Interviewer: The target is a DUF424 domain-containing protein from Methanomicrobiales: MLLRIHRSAENREVVGICDRELVGKTLNEGPVSISITSAFFGDTPASEEEIRRALDTSDNITMFGERCITLAIEHGAIDRESCKFVEGIPYATIIRL

The starting antibody Fv follows, numbered sequentially along each chain, with H: and L: marking heavy and light residues and target residues left unprefixed: VH: QVQLVESGGGVVQPGRSLRLSCAASGFTIGDYATHWVRQAPGKGLEWVAVIDEFDVFKYSVDSVKGRFTISRDNSKNTLFLQMNSLRAEDTAVYYCAKASRTSLLSIYLSVWGQGTTVTVSS VL: QSVLTQPPSVSAAPGQKVTISCSGSSSNIGRYGVSWYQQLPGTAPKLLIYDNNKRPSGIPDRFSGSKSGTSTTLGITGLQTGDEADYYCGTLYNTPYRWVFGGGTKLTVL

Predicted structure:
Amino acid sequence: MLLRIHRSAENREVVGICDRELVGKTLNEGPVSISITSAFFGDTPASEEEIRRALDTSDNITMFGERCITLAIEHGAIDRESCKFVEGIPYATIIRL
Amino acid sequence: QVQLVESGGGVVQPGRSLRLSCAASGFTIGDYATHWVRQAPGKGLEWVAVIDEFDVFKYSVDSVKGRFTISRDNSKNTLFLQMNSLRAEDTAVYYCAKASRTSLLSIYLSVWGQGTTVTVSS
Amino acid sequence: QSVLTQPPSVSAAPGQKVTISCSGSSSNIGRYGVSWYQQLPGTAPKLLIYDNNKRPSGIPDRFSGSKSGTSTTLGITGLQTGDEADYYCGTLYNTPYRWVFGGGTKLTVL
């Protein structure tokens, strides 16, 4: 699993988490298109503990893939009903106030 | 001075393609979510598509799904709309708009271009 | 029908007050910040109100916004003939990416 932390021009933290094998794919389903780029998700492997820490400390997280979504559900960060799918790949956006 | 300028509109026959451009100046287009919005003659505003500030998410209105593609070239500071399989109901003025936000849940379309006109008729 | 409902038209005399309503649901106005847009005849839309009730620089305080539950209202006092325009509410819908406008309200100043 990959993890990368960004800071937007509007000074907001954004965390990208994805299953490594998804990098380089463009996924399309109906009105949505998703590009899983190394520019956003990086190429640095992250431990499950690093990902759990990000799930606890970040208020803006974008996640793609069966492994990272399963980890987030097990951690209690999301529920299964809030997950979306594109070409059978699960994903979620987590936004906390 | 912050500005958006659309171009590439014209008169085309149904089934043809057009590519719209939106040139940004005074800000970096890749730092913000950017949108296309259209307005048919005598009608209201219709949101068309968005690309997020990281080029990860692209979303479009159902009426254009599979036909229109939003994209961005950050090296040219330019937003694009590729419109394929054009239909008469796509006839509109097309605007690009820059999103700003006060929070994760409050965004607004802060900067608008002047629009470019697309007419689809035989 | 549009996801956000506005009256198609409103009118009032110069110097009067008008309000323009915009009704939605918990999946849009009830969750996300609302913005209002003015479109003068033959021109591009312009931001008028953001984050429910905030005015960008250059917008006079006779323009106001409010939100209650799943409804939002644009208020305009001291009406001028130059306020004759179409007015749109807009917000996010269902996700933090998808956008939606109301159907628009034509303001006539008589």

Every structure and effect on binding here is a computed prediction, not a measurement.

The first candidate is H:R101F with H:T102S. H:R101 lies against E10, forming a salt bridge and a backbone hydrogen bond, while H:T102 has no lasting contact. Should we expect improvement?

Designer: Yes, improvement is expected, and this becomes the running best. H:F101 keeps the backbone bond and rests against E10 and R12, while H:S102 stays off the target. A neutral ring may suit the neighborhood of R12 better than another positive charge, though the replacements are not separated.

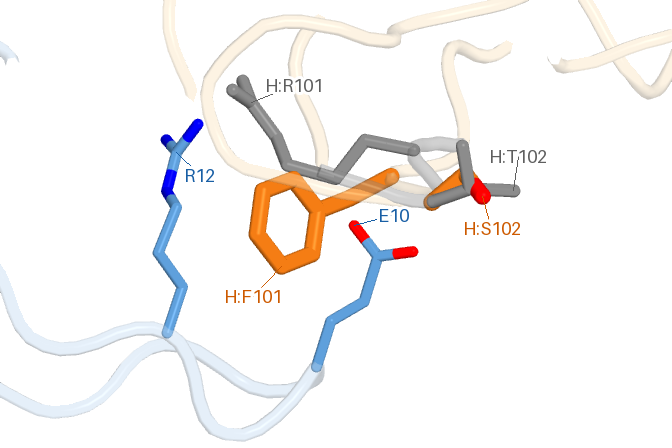
H:R101F and H:T102S beside E10 and R12, with old side chains gray, new ones orange and target residues blue. In every panel, a dashed line is a polar contact in that particular model; a bond that most other predictions lack is treated as absent in the text.

Interviewer: H:K58 bonds backbone to backbone with S33, and L:P96 rests on I95. Is binding worse or better with H:K58V and L:P96W?

Designer: Far worse, by prediction. No reliable binding pose emerges, so the new contacts are unknown. Tryptophan may be too bulky for the space beside I95.

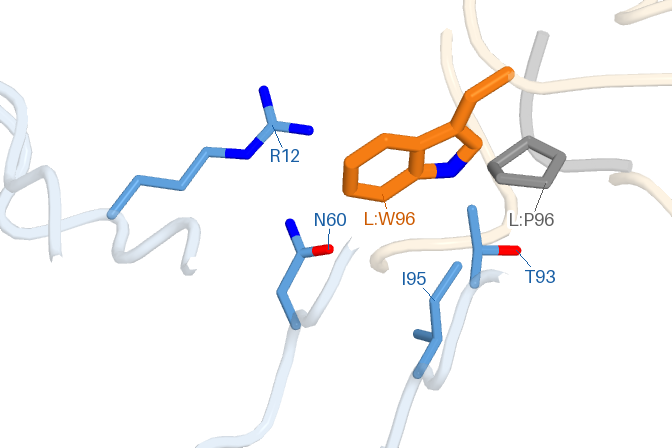
L:P96W with R12, N60, T93 and I95.

Interviewer: H:Y32 lies against E10, and H:Y59 against P31 and V32. Should I prioritize H:Y32K with H:Y59F?

Designer: No, predicted binding falls sharply. H:K32 gains a salt bridge to E10, but H:F101 loses its backbone bond there, and H:F59 keeps only V32. The new charge pair apparently cannot repay those losses.

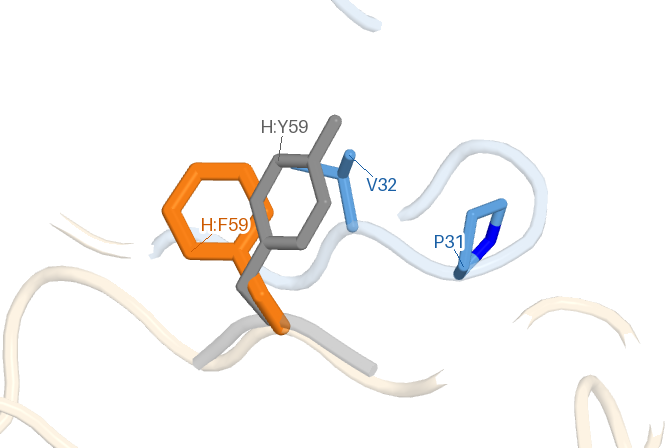
H:Y59F beside P31 and V32.

Interviewer: H:D55 only brushes S35, as L:Y97 does T62. With H:D55I and L:Y97Q, does the binder become less sticky?

Designer: Yes, it is predicted to be much less sticky, with no dependable pose. Such light contacts don't explain so large a drop.

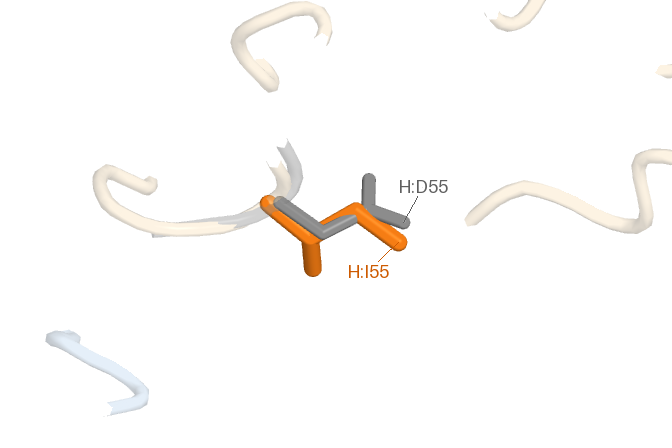
Close-up of H:D55I.

Interviewer: H:F54, in the second heavy-chain binding loop, nestles among H6, S8, V14 and F40. Should we expect improvement from H:F54I, together with H:D55T near S35 and L:P96Y at the I95 contact?

Designer: No, expect a steep decline. The antibody's placement becomes uncertain. Losing the ring among those residues or crowding I95 could each contribute.

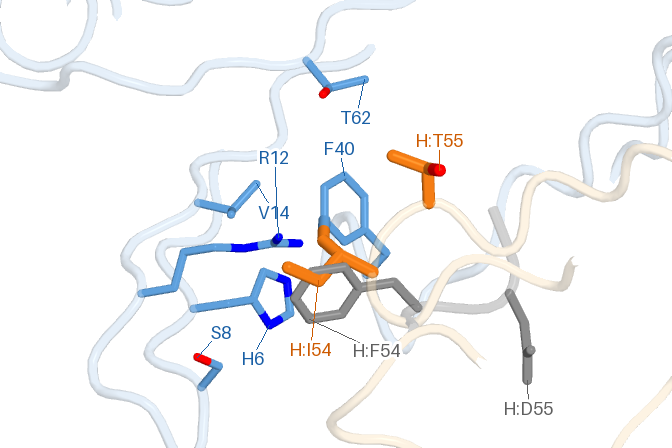
H:F54I and H:D55T with H6, S8, R12, V14, F40 and T62.

Interviewer: Is binding worse or better when H:F54I comes instead with L:T95S, whose threonine just grazes K84?

Designer: Far worse in the prediction, again without a trustworthy pose. Isoleucine may not cover the patch around F40 as a flat ring does, although the light-chain replacement cannot be excluded as a cause.

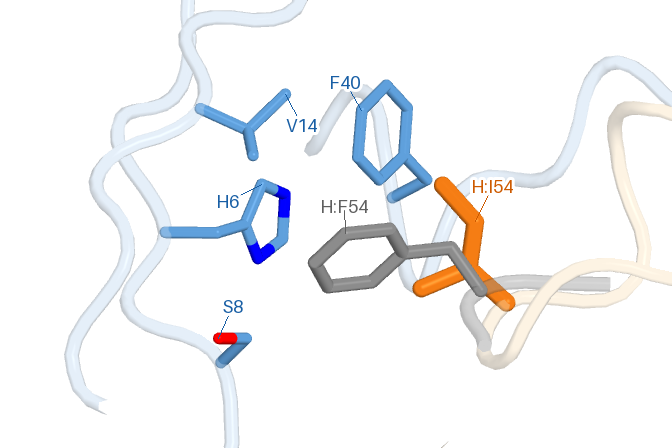
H:F54I laid onto the earlier design's pose, with H6, S8, V14 and F40.

Interviewer: In the third heavy-chain loop, H:A99 has no regular contact, H:S100 skims E10, and H:L105 leans on I95 and L97. Should I prioritize H:A99G, H:S100N and H:L105R?

Designer: No, computed binding falls. H:N100 adds a hydrogen bond to E10, but H:R105 hardly reaches I95 and leaves L97. A charged side chain probably suits that greasy patch poorly.

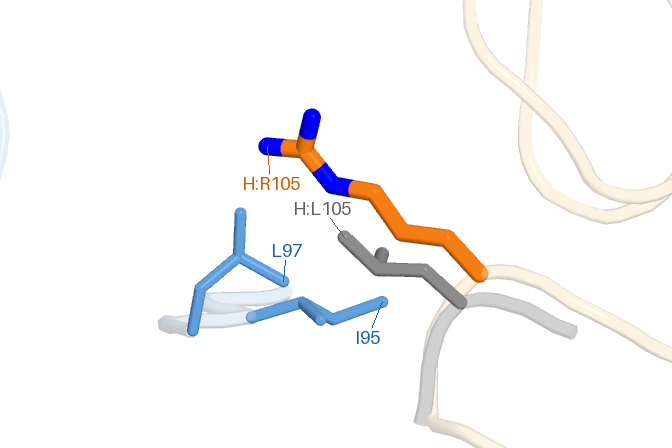
H:L105R with I95 and L97.

Interviewer: H:V56 pairs its backbone with S35 and touches F40. Does the binder become less sticky with H:V56W, plus H:F54L at the neighboring patch and H:L105M at the I95 and L97 contact?

Designer: Yes, it is expected to be far less sticky. No convincing pose remains. Tryptophan might crowd F40 just as leucine removes the ring beside it.

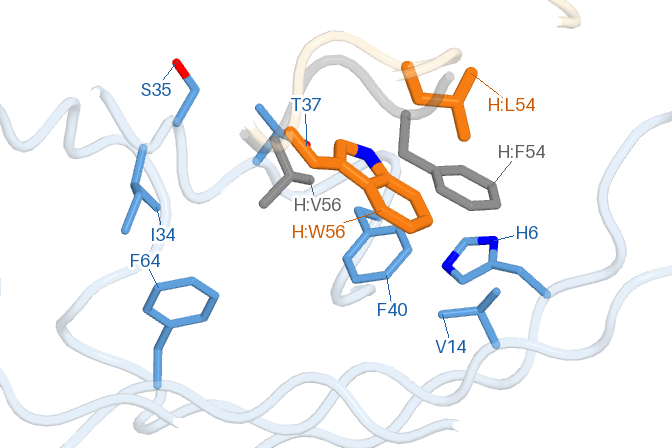
H:V56W and H:F54L laid onto the earlier design's pose, near H6, V14, S35 and F40.

Interviewer: Next come H:K58I at the S33 backbone pairing, H:S100N beside E10, and H:F101W where phenylalanine meets E10 and R12. Should the binder improve?

Designer: No, expect a large decline. The modelled complex is too uncertain to show which replacement is responsible.

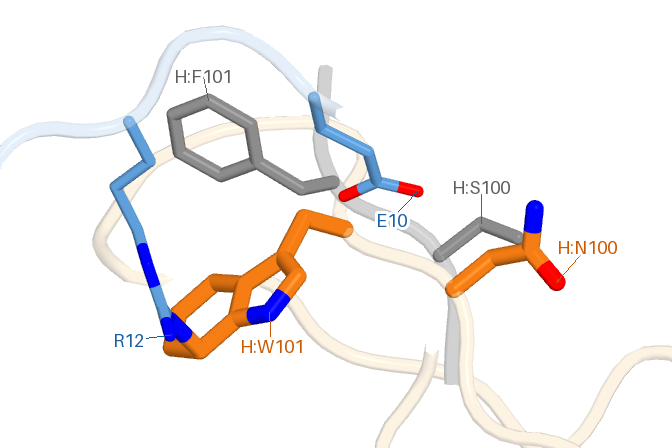
H:F101W and H:S100N with E10 and R12.

Interviewer: H:F57 sits among I34, T62, F64 and Y91. Is binding worse or better with H:F57Y, plus H:Y59F at P31 and V32, and H:S100P beside E10?

Designer: It is predicted to be far worse, and the pose shifts. H:Y57 loses Y91, H:F59 loses P31, and H:P100 has no stable contact. H:S103 gains a backbone bond to N60, but H:F101 loses its bond to E10, H:D31 leaves A9, and H:F54 leaves V14. An added hydroxyl in a largely nonpolar site, or proline constraining the loop, could cause that shift.

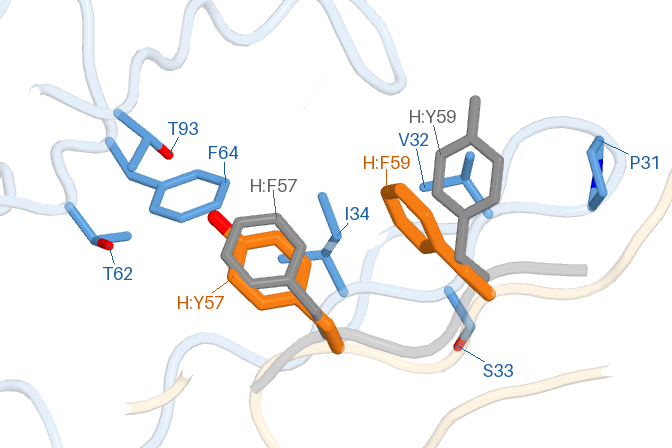
H:F57Y and H:Y59F with P31, V32, I34, T62 and F64.

Interviewer: Should I prioritize H:K58I and H:F101W on their own, at the same contacts with S33, E10 and R12?

Designer: No, predicted binding drops steeply and the pose is unresolved. The loss therefore doesn't require H:S100N. Isoleucine's branching near the backbone or tryptophan's bulk may be at fault.

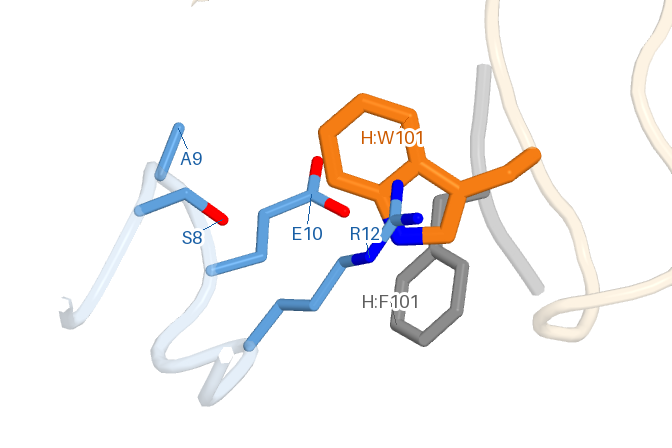
H:F101W with S8, A9, E10 and R12.

Interviewer: In the third light-chain loop, L:L92 makes no consistent contact and L:P96 rests on I95. With L:L92G and L:P96V, is the binder less sticky?

Designer: No, it is predicted to be stickier, and both join the running best. L:G92 stays off the target, L:V96 only grazes I95, and H:F101 no longer rests against E10. These contacts don't explain the gain; perhaps adding glycine and removing proline lets the loop relax.

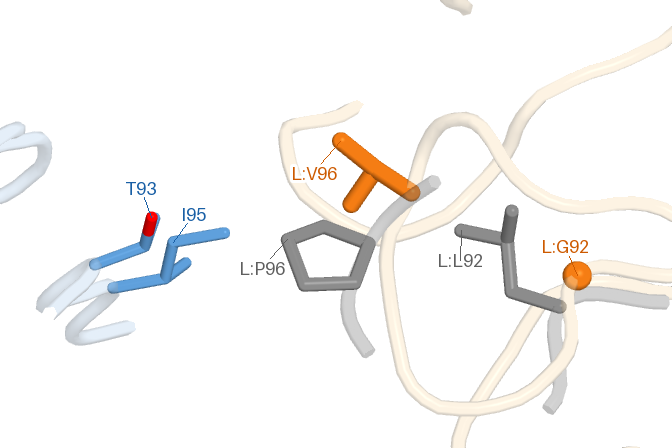
L:P96V and L:L92G with T93 and I95.

Interviewer: H:E53 forms a salt bridge with R12, H:S100 skims E10, and L:T95 brushes K84. If we introduce H:E53D, H:S100N and L:T95S, should we expect improvement?

Designer: Yes, improvement is expected, and all three carry forward. The shorter H:D53 keeps the salt bridge, and H:N100 hydrogen-bonds to E10. L:S95 loses touch with the target, while neighboring L:N94 gains a backbone bond to K84. The added polar bonds plausibly help, but no single replacement can take the credit.

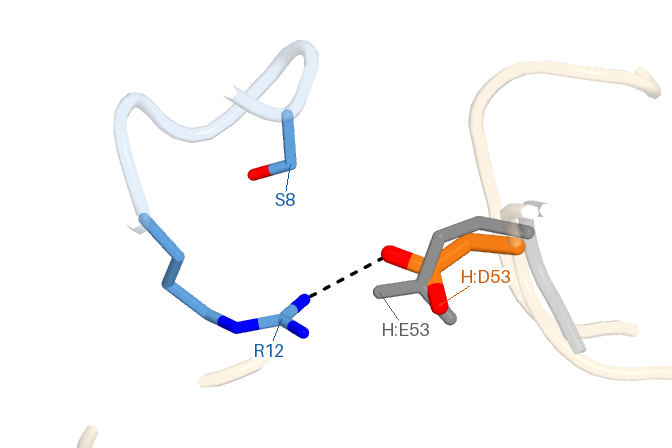
H:E53D with S8 and R12.

Interviewer: H:V56 pairs with S35 and touches F40, H:K58 pairs with S33, and H:Y59 lies on V32. Is binding worse or better with H:V56I, H:K58L and H:Y59S?

Designer: Predicted binding is worse than the running best's. The backbone bonds and F40 contact survive, but H:S59 leaves V32 and merely brushes P31. Serine is probably too small to cover that nonpolar surface.

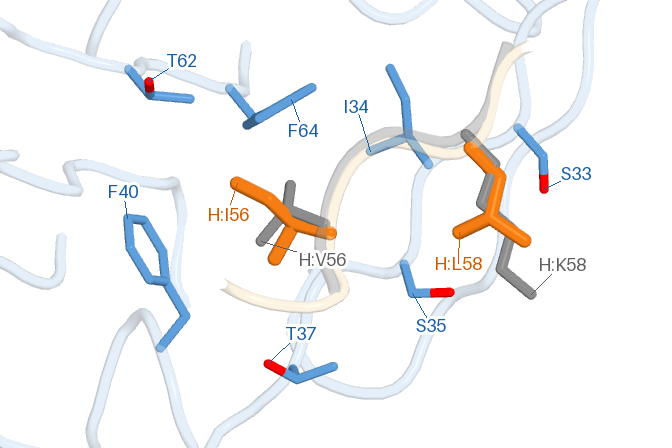
H:V56I and H:K58L with S33, I34, S35 and F40.

Interviewer: Should I prioritize H:D55A, H:V56Y and H:F57H? That stretch runs past S35 and F40 and sets a ring among I34, T62, F64 and Y91.

Designer: No, modelled binding falls a long way, and the antibody sits differently. H:A55 and H:H57 hold no contacts, and H:Y56 only grazes S38, with the S35 pairing gone. Polar histidine may anchor poorly, and tyrosine may not fit valine's space.

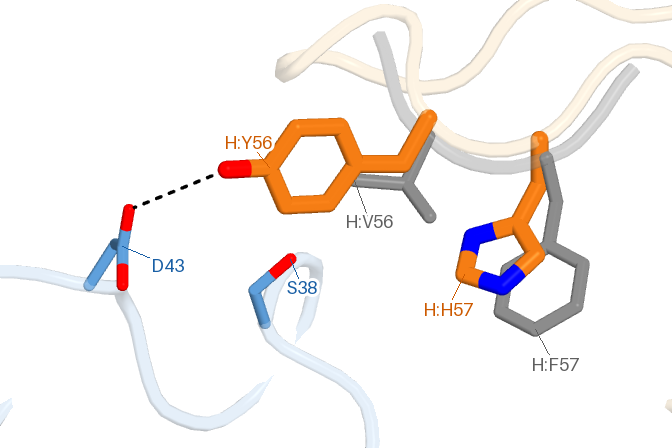
H:F57H and H:V56Y with S38 and D43, the old binder laid onto the new pose.

Interviewer: H:D53 bridges to R12, L:Y97 now lightly touches R12, and H:L105 meets I95 and L97. Do H:D53T, H:L105I and L:Y97H make the binder less sticky?

Designer: Yes, much less so by prediction, with no credible pose. Neutral threonine cannot form the salt bridge, which may be part of the cause.

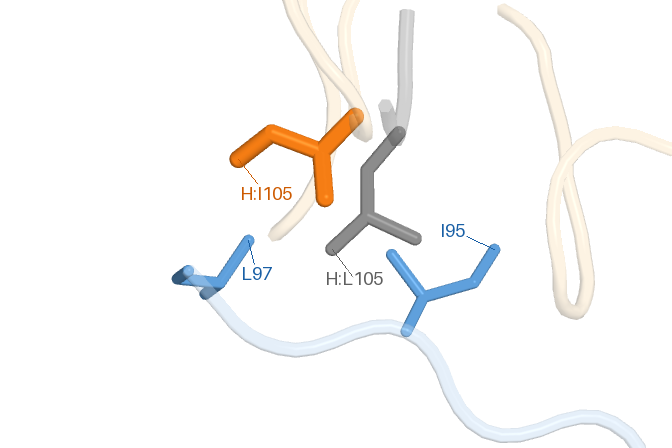
H:L105I with I95 and L97.

Interviewer: Should we expect improvement if H:L105I, at that same patch, comes with H:A99Y, where alanine has no regular contact?

Designer: No, expect a decline. Neither new residue holds onto the target. H:Y32 gains A9, H:K65 gains P31, and H:F101 gains a backbone bond to R12, but H:L104 loses R12, D59 and N60. The third heavy-chain loop seems to rearrange at the expense of its hydrophobic tip.

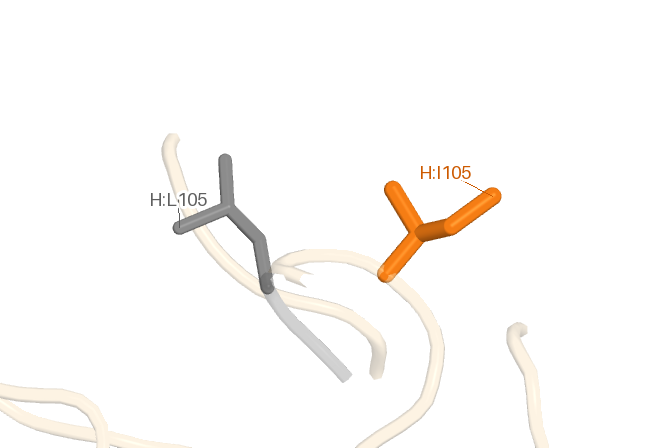
H:L105I, with the old binder laid onto the new pose.

Interviewer: Which design is best overall?

Designer: The one carrying H:E53D, H:S100N, H:R101F, H:T102S, L:L92G, L:T95S and L:P96V. It has a confidently modelled interface and is predicted to bind far better than the start: VH: QVQLVESGGGVVQPGRSLRLSCAASGFTIGDYATHWVRQAPGKGLEWVAVIDDFDVFKYSVDSVKGRFTISRDNSKNTLFLQMNSLRAEDTAVYYCAKANFSSLLSIYLSVWGQGTTVTVSS VL: QSVLTQPPSVSAAPGQKVTISCSGSSSNIGRYGVSWYQQLPGTAPKLLIYDNNKRPSGIPDRFSGSKSGTSTTLGITGLQTGDEADYYCGTGYNSVYRWVFGGGTKLTVL

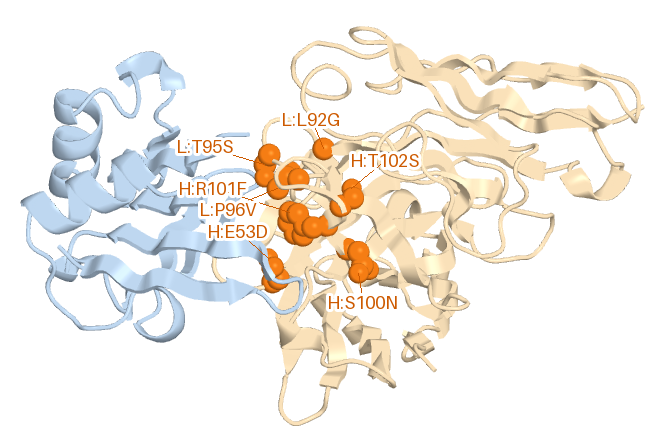
The final complex, with the target pale blue, the binder pale orange and side chains that differ from the start as orange spheres.

Interviewer: What does this target want from a binder?

Designer: The predictions favor a heavy-chain strand running alongside the target's, with the backbones of H:V56, H:K58 and H:S60 bonded to S35, S33 and P31. Around it they favor aromatic side chains: H:F54 near V14 and F40, H:F57 near I34 and F64, and H:Y59 on V32.

At the charged patch, they favor acidic H:D53 and neutral, aromatic H:F101 against R12, with the amide of H:N100 bonding to E10. Leucines H:L104 and H:L105 cover the area around I95 and L97. The light chain contributes at the margins, with small residues at L:92, L:95 and L:96 and a backbone bond from L:N94 to K84.

Because replacements come in groups, the warnings are inferences. The predictions disfavor candidates that remove the H:F54 ring, make H:F57 more polar, put large rings at H:56 or L:96, enlarge H:F101, or drop the acid at H:53. They also favor leaving H:D55, H:K58, H:Y59 and H:L105 as they are.